# A nanobody against a response regulator domain

The site on this response regulatory domain-containing protein poses a mixed chemical problem. The end of a helix carries the charged side chains of R18, E21 and E22. Beside it, the stretch from P24 to A32 offers an imidazole ring, small nonpolar groups and a polar backbone. A binder has to cover this surface while finding partners for the polar groups it shields from water.

Target sequence: MNLYILEDSVLIQNRLIRLVEEVPGMHVLGVASDMGSAYQALLGNDADALILDIQLADGNGLQLLKNIKQSKPGIKVVVLTNHVTEDNRLHAMRAGADGFLDKSTDFSLLQDYLLRWQQPDSNHQIN

Starting nanobody: QVQLVESGGGLVQAGDSLRLACAASGITFSSSTMGWFRQAPGKEREYIARIFPGDDRTYYADSVKGRYTISRDNAKNTAYLQMNSLKPEDTANYYCAALVREKLEGYINGKWYWGQGTQVTVSS

A model of the two together, with the target as the first chain:
Amino acid sequence: MNLYILEDSVLIQNRLIRLVEEVPGMHVLGVASDMGSAYQALLGNDADALILDIQLADGNGLQLLKNIKQSKPGIKVVVLTNHVTEDNRLHAMRAGADGFLDKSTDFSLLQDYLLRWQQPDSNHQIN
Amino acid sequence: QVQLVESGGGLVQAGDSLRLACAASGITFSSSTMGWFRQAPGKEREYIARIFPGDDRTYYADSVKGRYTISRDNAKNTAYLQMNSLKPEDTANYYCAALVREKLEGYINGKWYWGQGTQVTVSS
Repeated sequence: MNLYILEDSVLIQNRLIRLVEEVPGMHVLGVASDMGSAYQALLGNDADALILDIQLADGNGLQLLKNIKQSKPGIKVVVLTNHVTEDNRLHAMRAGADGFLDKSTDFSLLQDYLLRWQQPDSNHQIN
Repeated sequence: QVQLVESGGGLVQAGDSLRLACAASGITFSSSTMGWFRQAPGKEREYIARIFPGDDRTYYADSVKGRYTISRDNAKNTAYLQMNSLKPEDTANYYCAALVREKLEGYINGKWYWGQGTQVTVSS
């Protein structure tokens, strides 16, 4: 399963790459620091999954989520953010997110999502 | 032009060992993730082992863990798969793969390259 990362912090990018690559069958195709670059990469690559932050220097990542779900409706998306609120969760899930995680506390839950996405009949929702 | 060429496959008996090699050209080998996949007849391709660039961290699928060892020789642009205690269930076509990432303006994007495969057959 091929995964792409949208995250503007290089430190967090490197941490995410390491976490994802520890999961069996997961491979990181790359990273982008802004929505425009991420969209360009996602249109031109074979990503099956996306990690995205909604709070980015160039805007709200939920707009990218909506756009990419129209172009790649089968892509799995987990939102990873420091702004964990009920409103943000609802907006992310309504925009088509497959998961919504706290960047500060939930990195182990990220690996659980990735393992479950590789199973053919196990698309359980996880918060 | 990227080329990955596997070698070392063949027919062996259960309990035997084999060593596969993957010679790479046309890539920056020392900065690429190298991996081994296998496909048994009528089954989907299975990821079995990978070795990361830099610190040479390794990962194995549970089906081969403890029996298989991936390694790399950057001087020879070659990845290896040592397979011990082979079982009939290990019979498959074995593929070398490379994940090559490029730094572009403002982002990084990667592509997988595949070898042609080498057949490993384990008889009981």

Residues are numbered sequentially along each chain, without an antibody numbering scheme. The nanobody's CDR2 loop faces the target around E21, and CDR3 runs along V28 to A32. All structures and outcomes here are computational predictions, untested by experiment. Each mutant is made from the running best and compared with it.

## F52L+G106H

F52L+G106H ranks far better than the starting nanobody and becomes the running best. In CDR2, L52 packs against target E21 as the phenylalanine did. In CDR3, H106 only grazes target A32 to S37, like the glycine before it. Nearby, binder Y59 gains contact with target E22, while binder R50 loses its hydrogen bond to target H27. These small shifts do not explain so large a gain, and neither mutation can be credited alone.

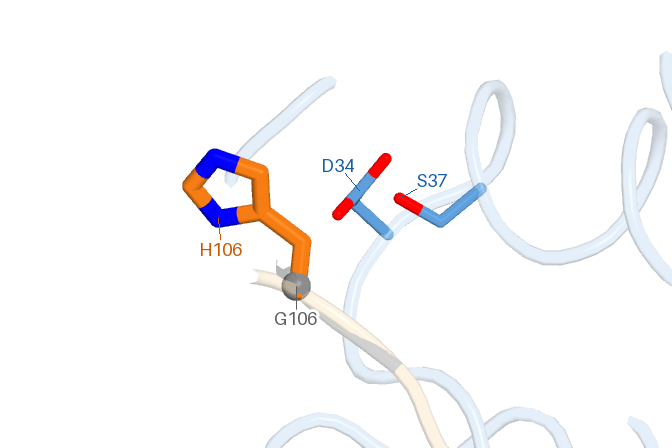
G106H near target D34 and S37, with the old side chain in gray, the new one in orange and target residues in blue. Each close-up shows one of several predicted models, with close polar atoms joined by dashes; only those that persist from model to model count as bonds in the text.

## Y59T

Y59T ranks better and is carried forward. The CDR2 tyrosine lay against target E21 and E22, whereas threonine rests on P24. Binder R50 now packs on E21 and recovers its hydrogen bond to target H27. A smaller residue may let the loop settle more closely against the end of the helix.

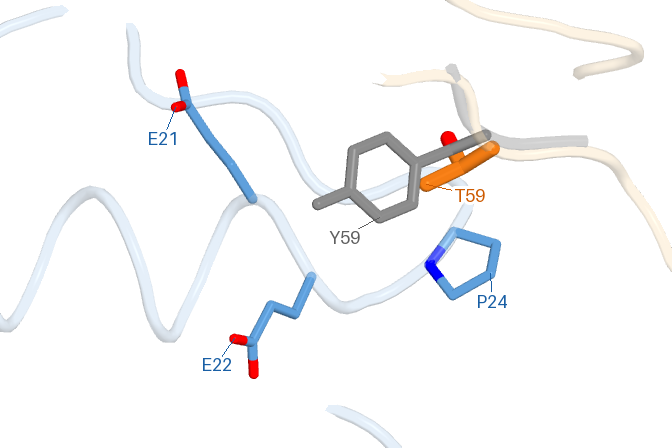
Y59T with target E21, E22 and P24.

## G110R

The G110R mutant ranks worse. Position 110 in CDR3 keeps its backbone hydrogen bond to target L29, and the arginine adds packing there. However, binder R101 loses its salt bridge to target E21 and its hydrogen bond to the V28 backbone. Binder R57 pairs with E21 instead, apparently without making up the loss.

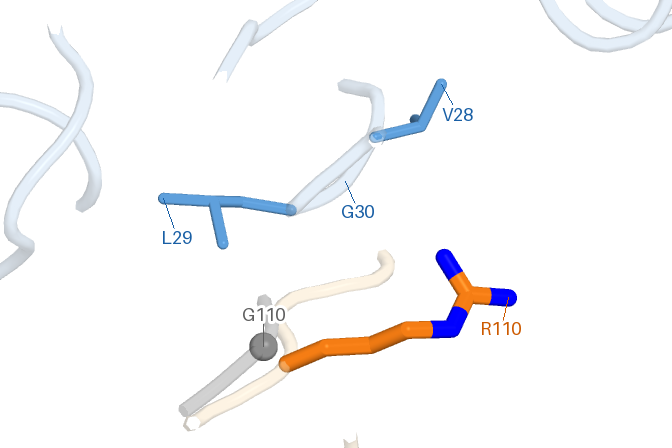
G110R with target V28, L29 and G30.

## R50K+T59N

With R50K+T59N the design ranks better, and both CDR2 mutations join the running best. R50 packed on target E21 and hydrogen-bonded to its backbone, but K50 forms a salt bridge with the side chain. The lysine retains the bonds to target H27 and the M26 backbone. N59 exchanges threonine's packing on target P24 for a hydrogen bond to the E22 backbone. Both suit a helix end rich in acceptors, though their separate contributions are unknown.

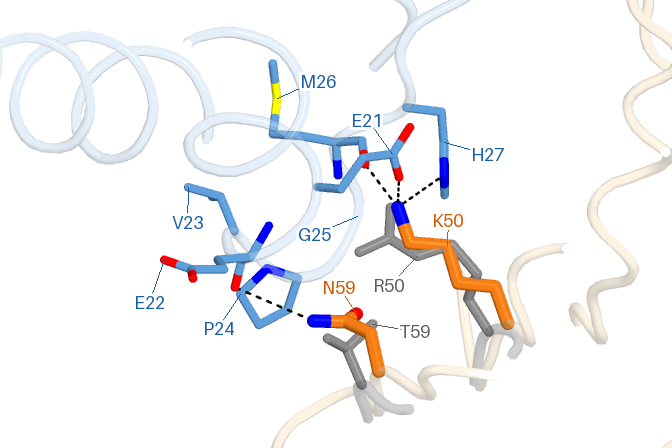
R50K and T59N with target residues E21 through H27.

## R57H

R57H leaves the ranking about where it was, so the arginine stays. In CDR2, R57 lies near the like charge of target R18, while histidine makes no lasting contact with the target. Removing that apparent repulsion brings no benefit, perhaps because water already screens it.

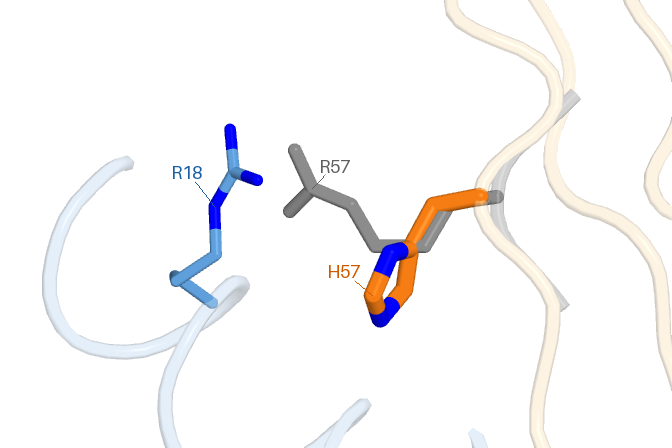
R57H with target R18.

## G110N

G110N ranks far worse. Asparagine preserves the backbone bond to target L29, packs on that residue and adds a hydrogen bond to the V28 backbone. Yet binder R101 again loses its hold on E21 and V28, and binder N109 comes away from target A41. A side chain at 110 seems to disturb neighbouring contacts that are worth more than its own.

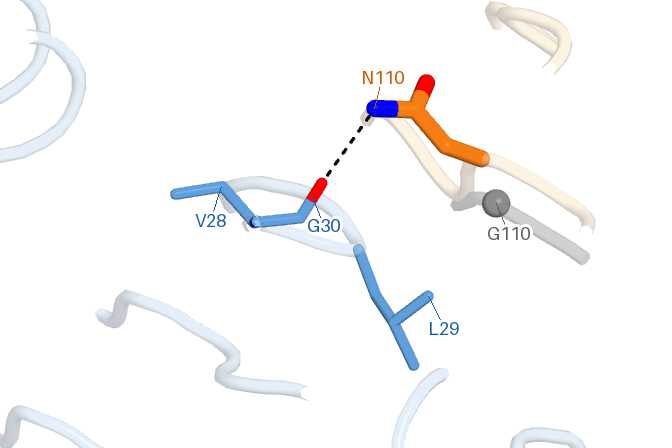
G110N with target V28, L29 and G30.

## K50R+W112Q

Together, K50R+W112Q rank far worse. Arginine still packs on target H27 and bonds to the E21 backbone, but lacks lysine's salt bridge and its hydrogen bonds to M26 and H27. In CDR3, Q112 keeps tryptophan's hydrogen bond to target N2 but gives up the packing on H27. Earlier running bests accommodated R50, so losing the broad indole ring plausibly adds to the cost, although the effects are not separated.

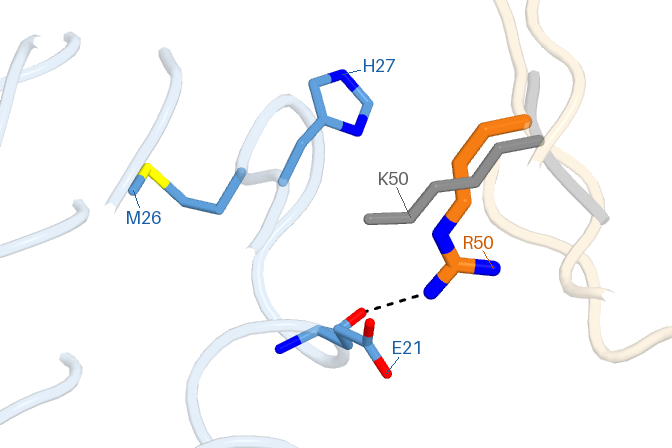
K50R with target E21, M26 and H27.

## N59F+G110Y

The N59F+G110Y mutant ranks far worse, and no reliable binding pose emerges. Previously, N59 bonded to the backbone of target E22 and G110 to that of L29. Phenylalanine has no side-chain donor, and tyrosine brings bulk where other side chains have already been costly. Either could contribute, but there are no dependable new contacts to show how.

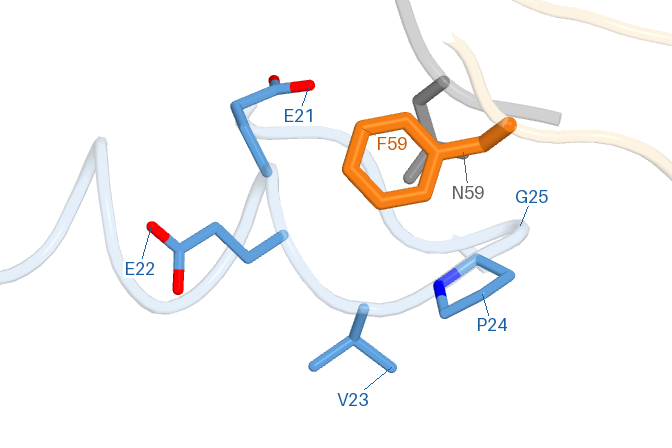
N59F with target residues E21 through G25.

## I108V

I108V makes no appreciable difference to the ranking and is not kept. Like isoleucine, valine at this CDR3 position packs on target G30 and V31 and hydrogen-bonds through its backbone to Y4 and V31. Both residues are nonpolar and β-branched, and isoleucine's extra carbon appears dispensable.

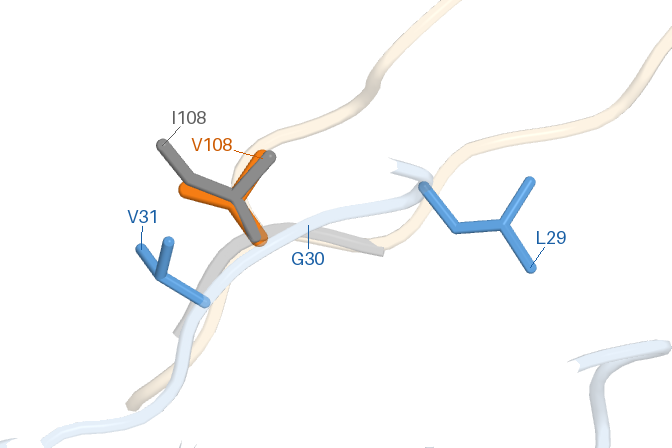
I108V with target L29, G30 and V31.

## R101L+N109D

R101L+N109D leaves the design ranking far worse. Leucine cannot reproduce arginine's salt bridge to target E21 or its hydrogen bond to the V28 backbone, and merely brushes V28 and L29. D109 still bonds to target N45 but loses asparagine's packing on A41, while binder I108 slips off target G30. These CDR3 mutations also make the binder more negative opposite an acidic patch, which may add to their joint penalty.

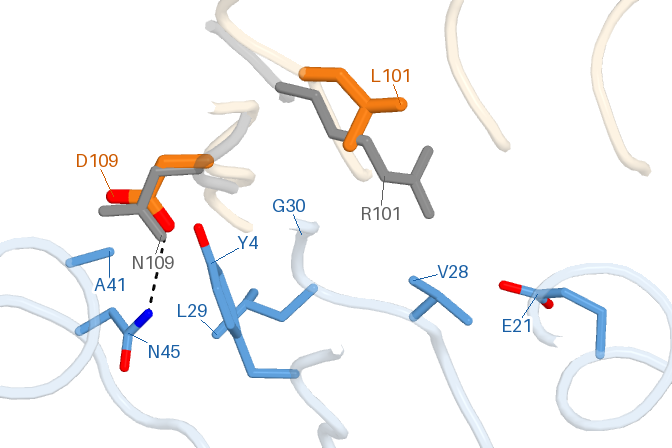
R101L and N109D with target Y4, E21, V28 to G30, A41 and N45.

## Y107R+W112D

Y107R+W112D also ranks far worse, with a pose too uncertain to interpret. In the running best, Y107 covers target A32, S37 and A41, while W112 packs on H27 and bonds to N2. Replacing both CDR3 rings with charged groups probably sacrifices packing and makes the loop harder to strip of water, but the loss cannot be assigned to either mutation.

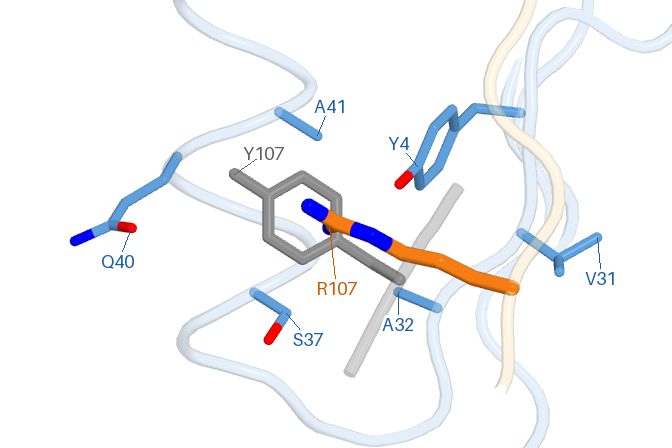
Y107R with target Y4, V31, A32, S37, Q40 and A41.

## R101W+I108V

The pair R101W+I108V ranks worse. Tryptophan hydrogen-bonds to the target backbone at V28 and L29, but has no charge to pair with E21. V108 keeps its backbone bonds and its packing on target V31 while losing G30, and binder N109 loses contact with target A41. Since I108V alone is neutral, R101W is the likelier cause, which suggests that hydrogen bonding here does not replace the salt bridge.

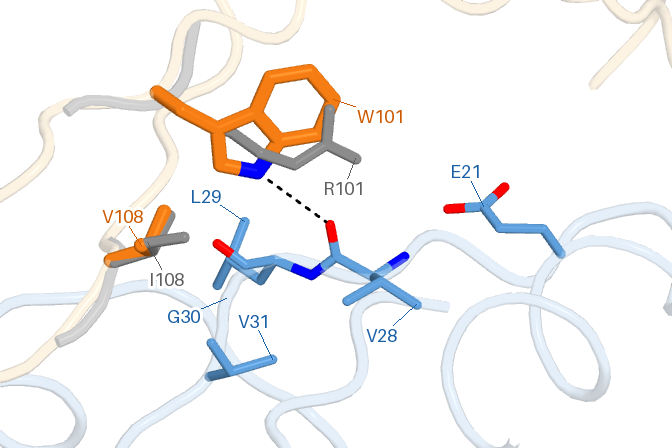
R101W and I108V with target E21 and V28 through V31.

## R57E+N109Y

For R57E+N109Y the ranking is far worse. Although its charge could attract target R18, E57 finds no stable partner. Y109 abandons asparagine's packing on target A41 and hydrogen bond to N45, instead lying against G44 and N45 and bonding to the G44 backbone. The ring may be too large for the original niche, though an added negative charge near target E21 and E22 could also hurt.

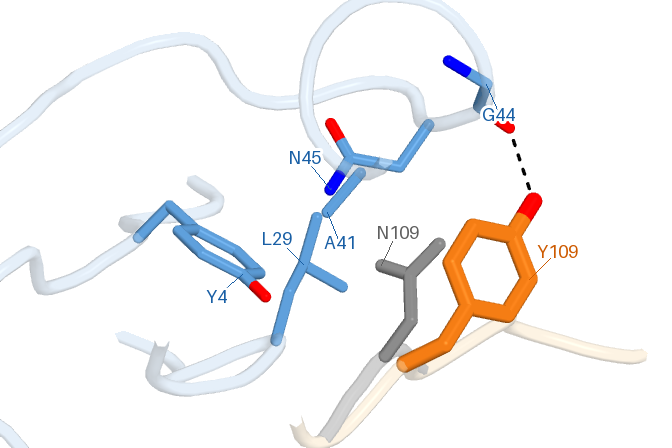
N109Y with target Y4, L29, A41, G44 and N45.

## R57G

R57G ranks about level with the running best, which is retained. Glycine removes the positive charge near target R18 and makes no persistent contact. As with histidine, the result suggests that the arginine contributes little on balance.

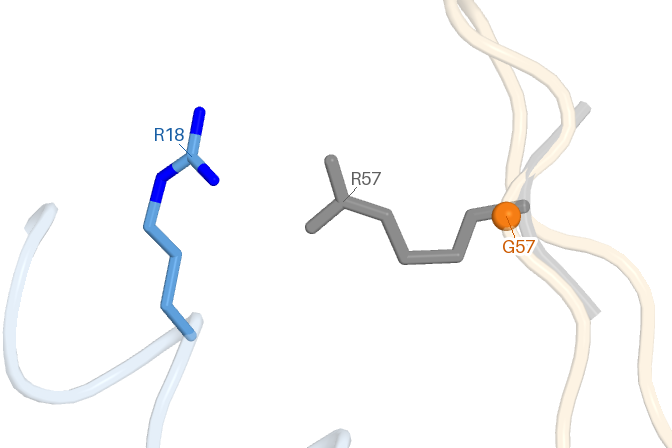
R57G with target R18.

## Y107H

With Y107H the ranking is essentially unchanged, and tyrosine stays. The smaller histidine ring still packs on target A32 and S37 but no longer reaches A41. Covering A32 and S37 appears to be enough at this position.

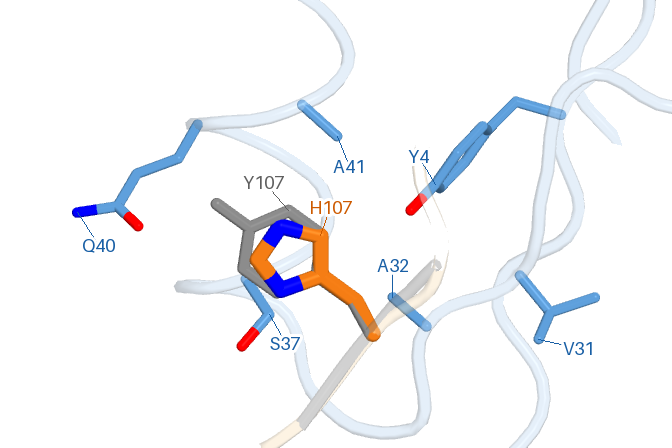
Y107H with target Y4, V31, A32, S37, Q40 and A41.

## G110L

G110L ranks far worse. Leucine keeps the backbone bond to target L29 and packs against it, but binder R101 loses its links to E21 and V28, and binder N109 leaves A41. Charged, polar and nonpolar replacements for G110 all disrupt R101, which points to a need for the space or backbone freedom that glycine provides.

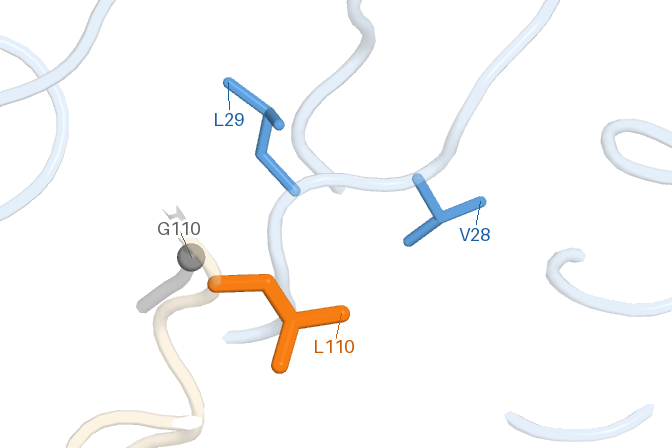
G110L with target V28 and L29.

## What the target asks of a binder

The best design overall carries R50K+F52L+Y59N+G106H. It ranks far better than the starting nanobody, and its interface is predicted with confidence.

Final sequence: QVQLVESGGGLVQAGDSLRLACAASGITFSSSTMGWFRQAPGKEREYIAKILPGDDRTNYADSVKGRYTISRDNAKNTAYLQMNSLKPEDTANYYCAALVREKLEHYINGKWYWGQGTQVTVSS

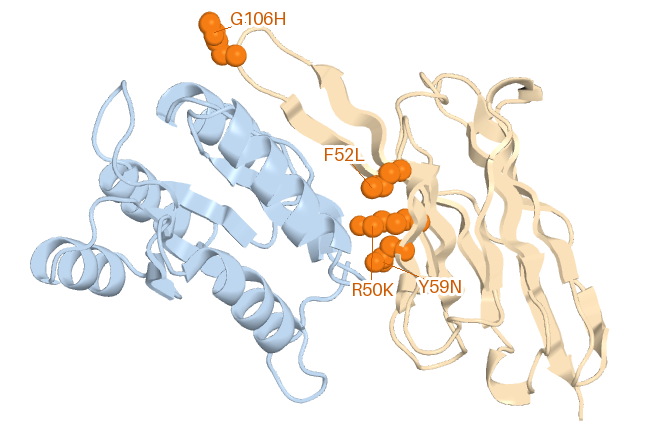
The whole final complex, with the target in pale blue, the binder in pale orange and side chains that differ from the start as orange spheres.

The predictions favor positive side chains around target E21, supplied by binder K50 and R101, each of which also hydrogen-bonds to the target backbone. Nearby, they favor a small polar residue at binder position 59. L52 and H106 belong to the best design, although they are only ever introduced together.

Along CDR3, the modelled interface relies on backbone hydrogen bonds from positions 108 and 110, with a β-branched nonpolar residue at 108 and glycine at 110. Tyrosine or histidine serves at 107. The predictions also favor keeping the compact amide of N109 beside target N45 and the W112 ring against target H27, though this evidence comes from paired mutations. Binder position 57 accepts arginine, histidine or glycine.

The changes to avoid are adding a side chain at 110, removing the charge at 101, and replacing the rings at 107 and 112 together with charged groups. At this site, a new local contact is not predicted to help when it costs the binder R101's hold on E21 and V28.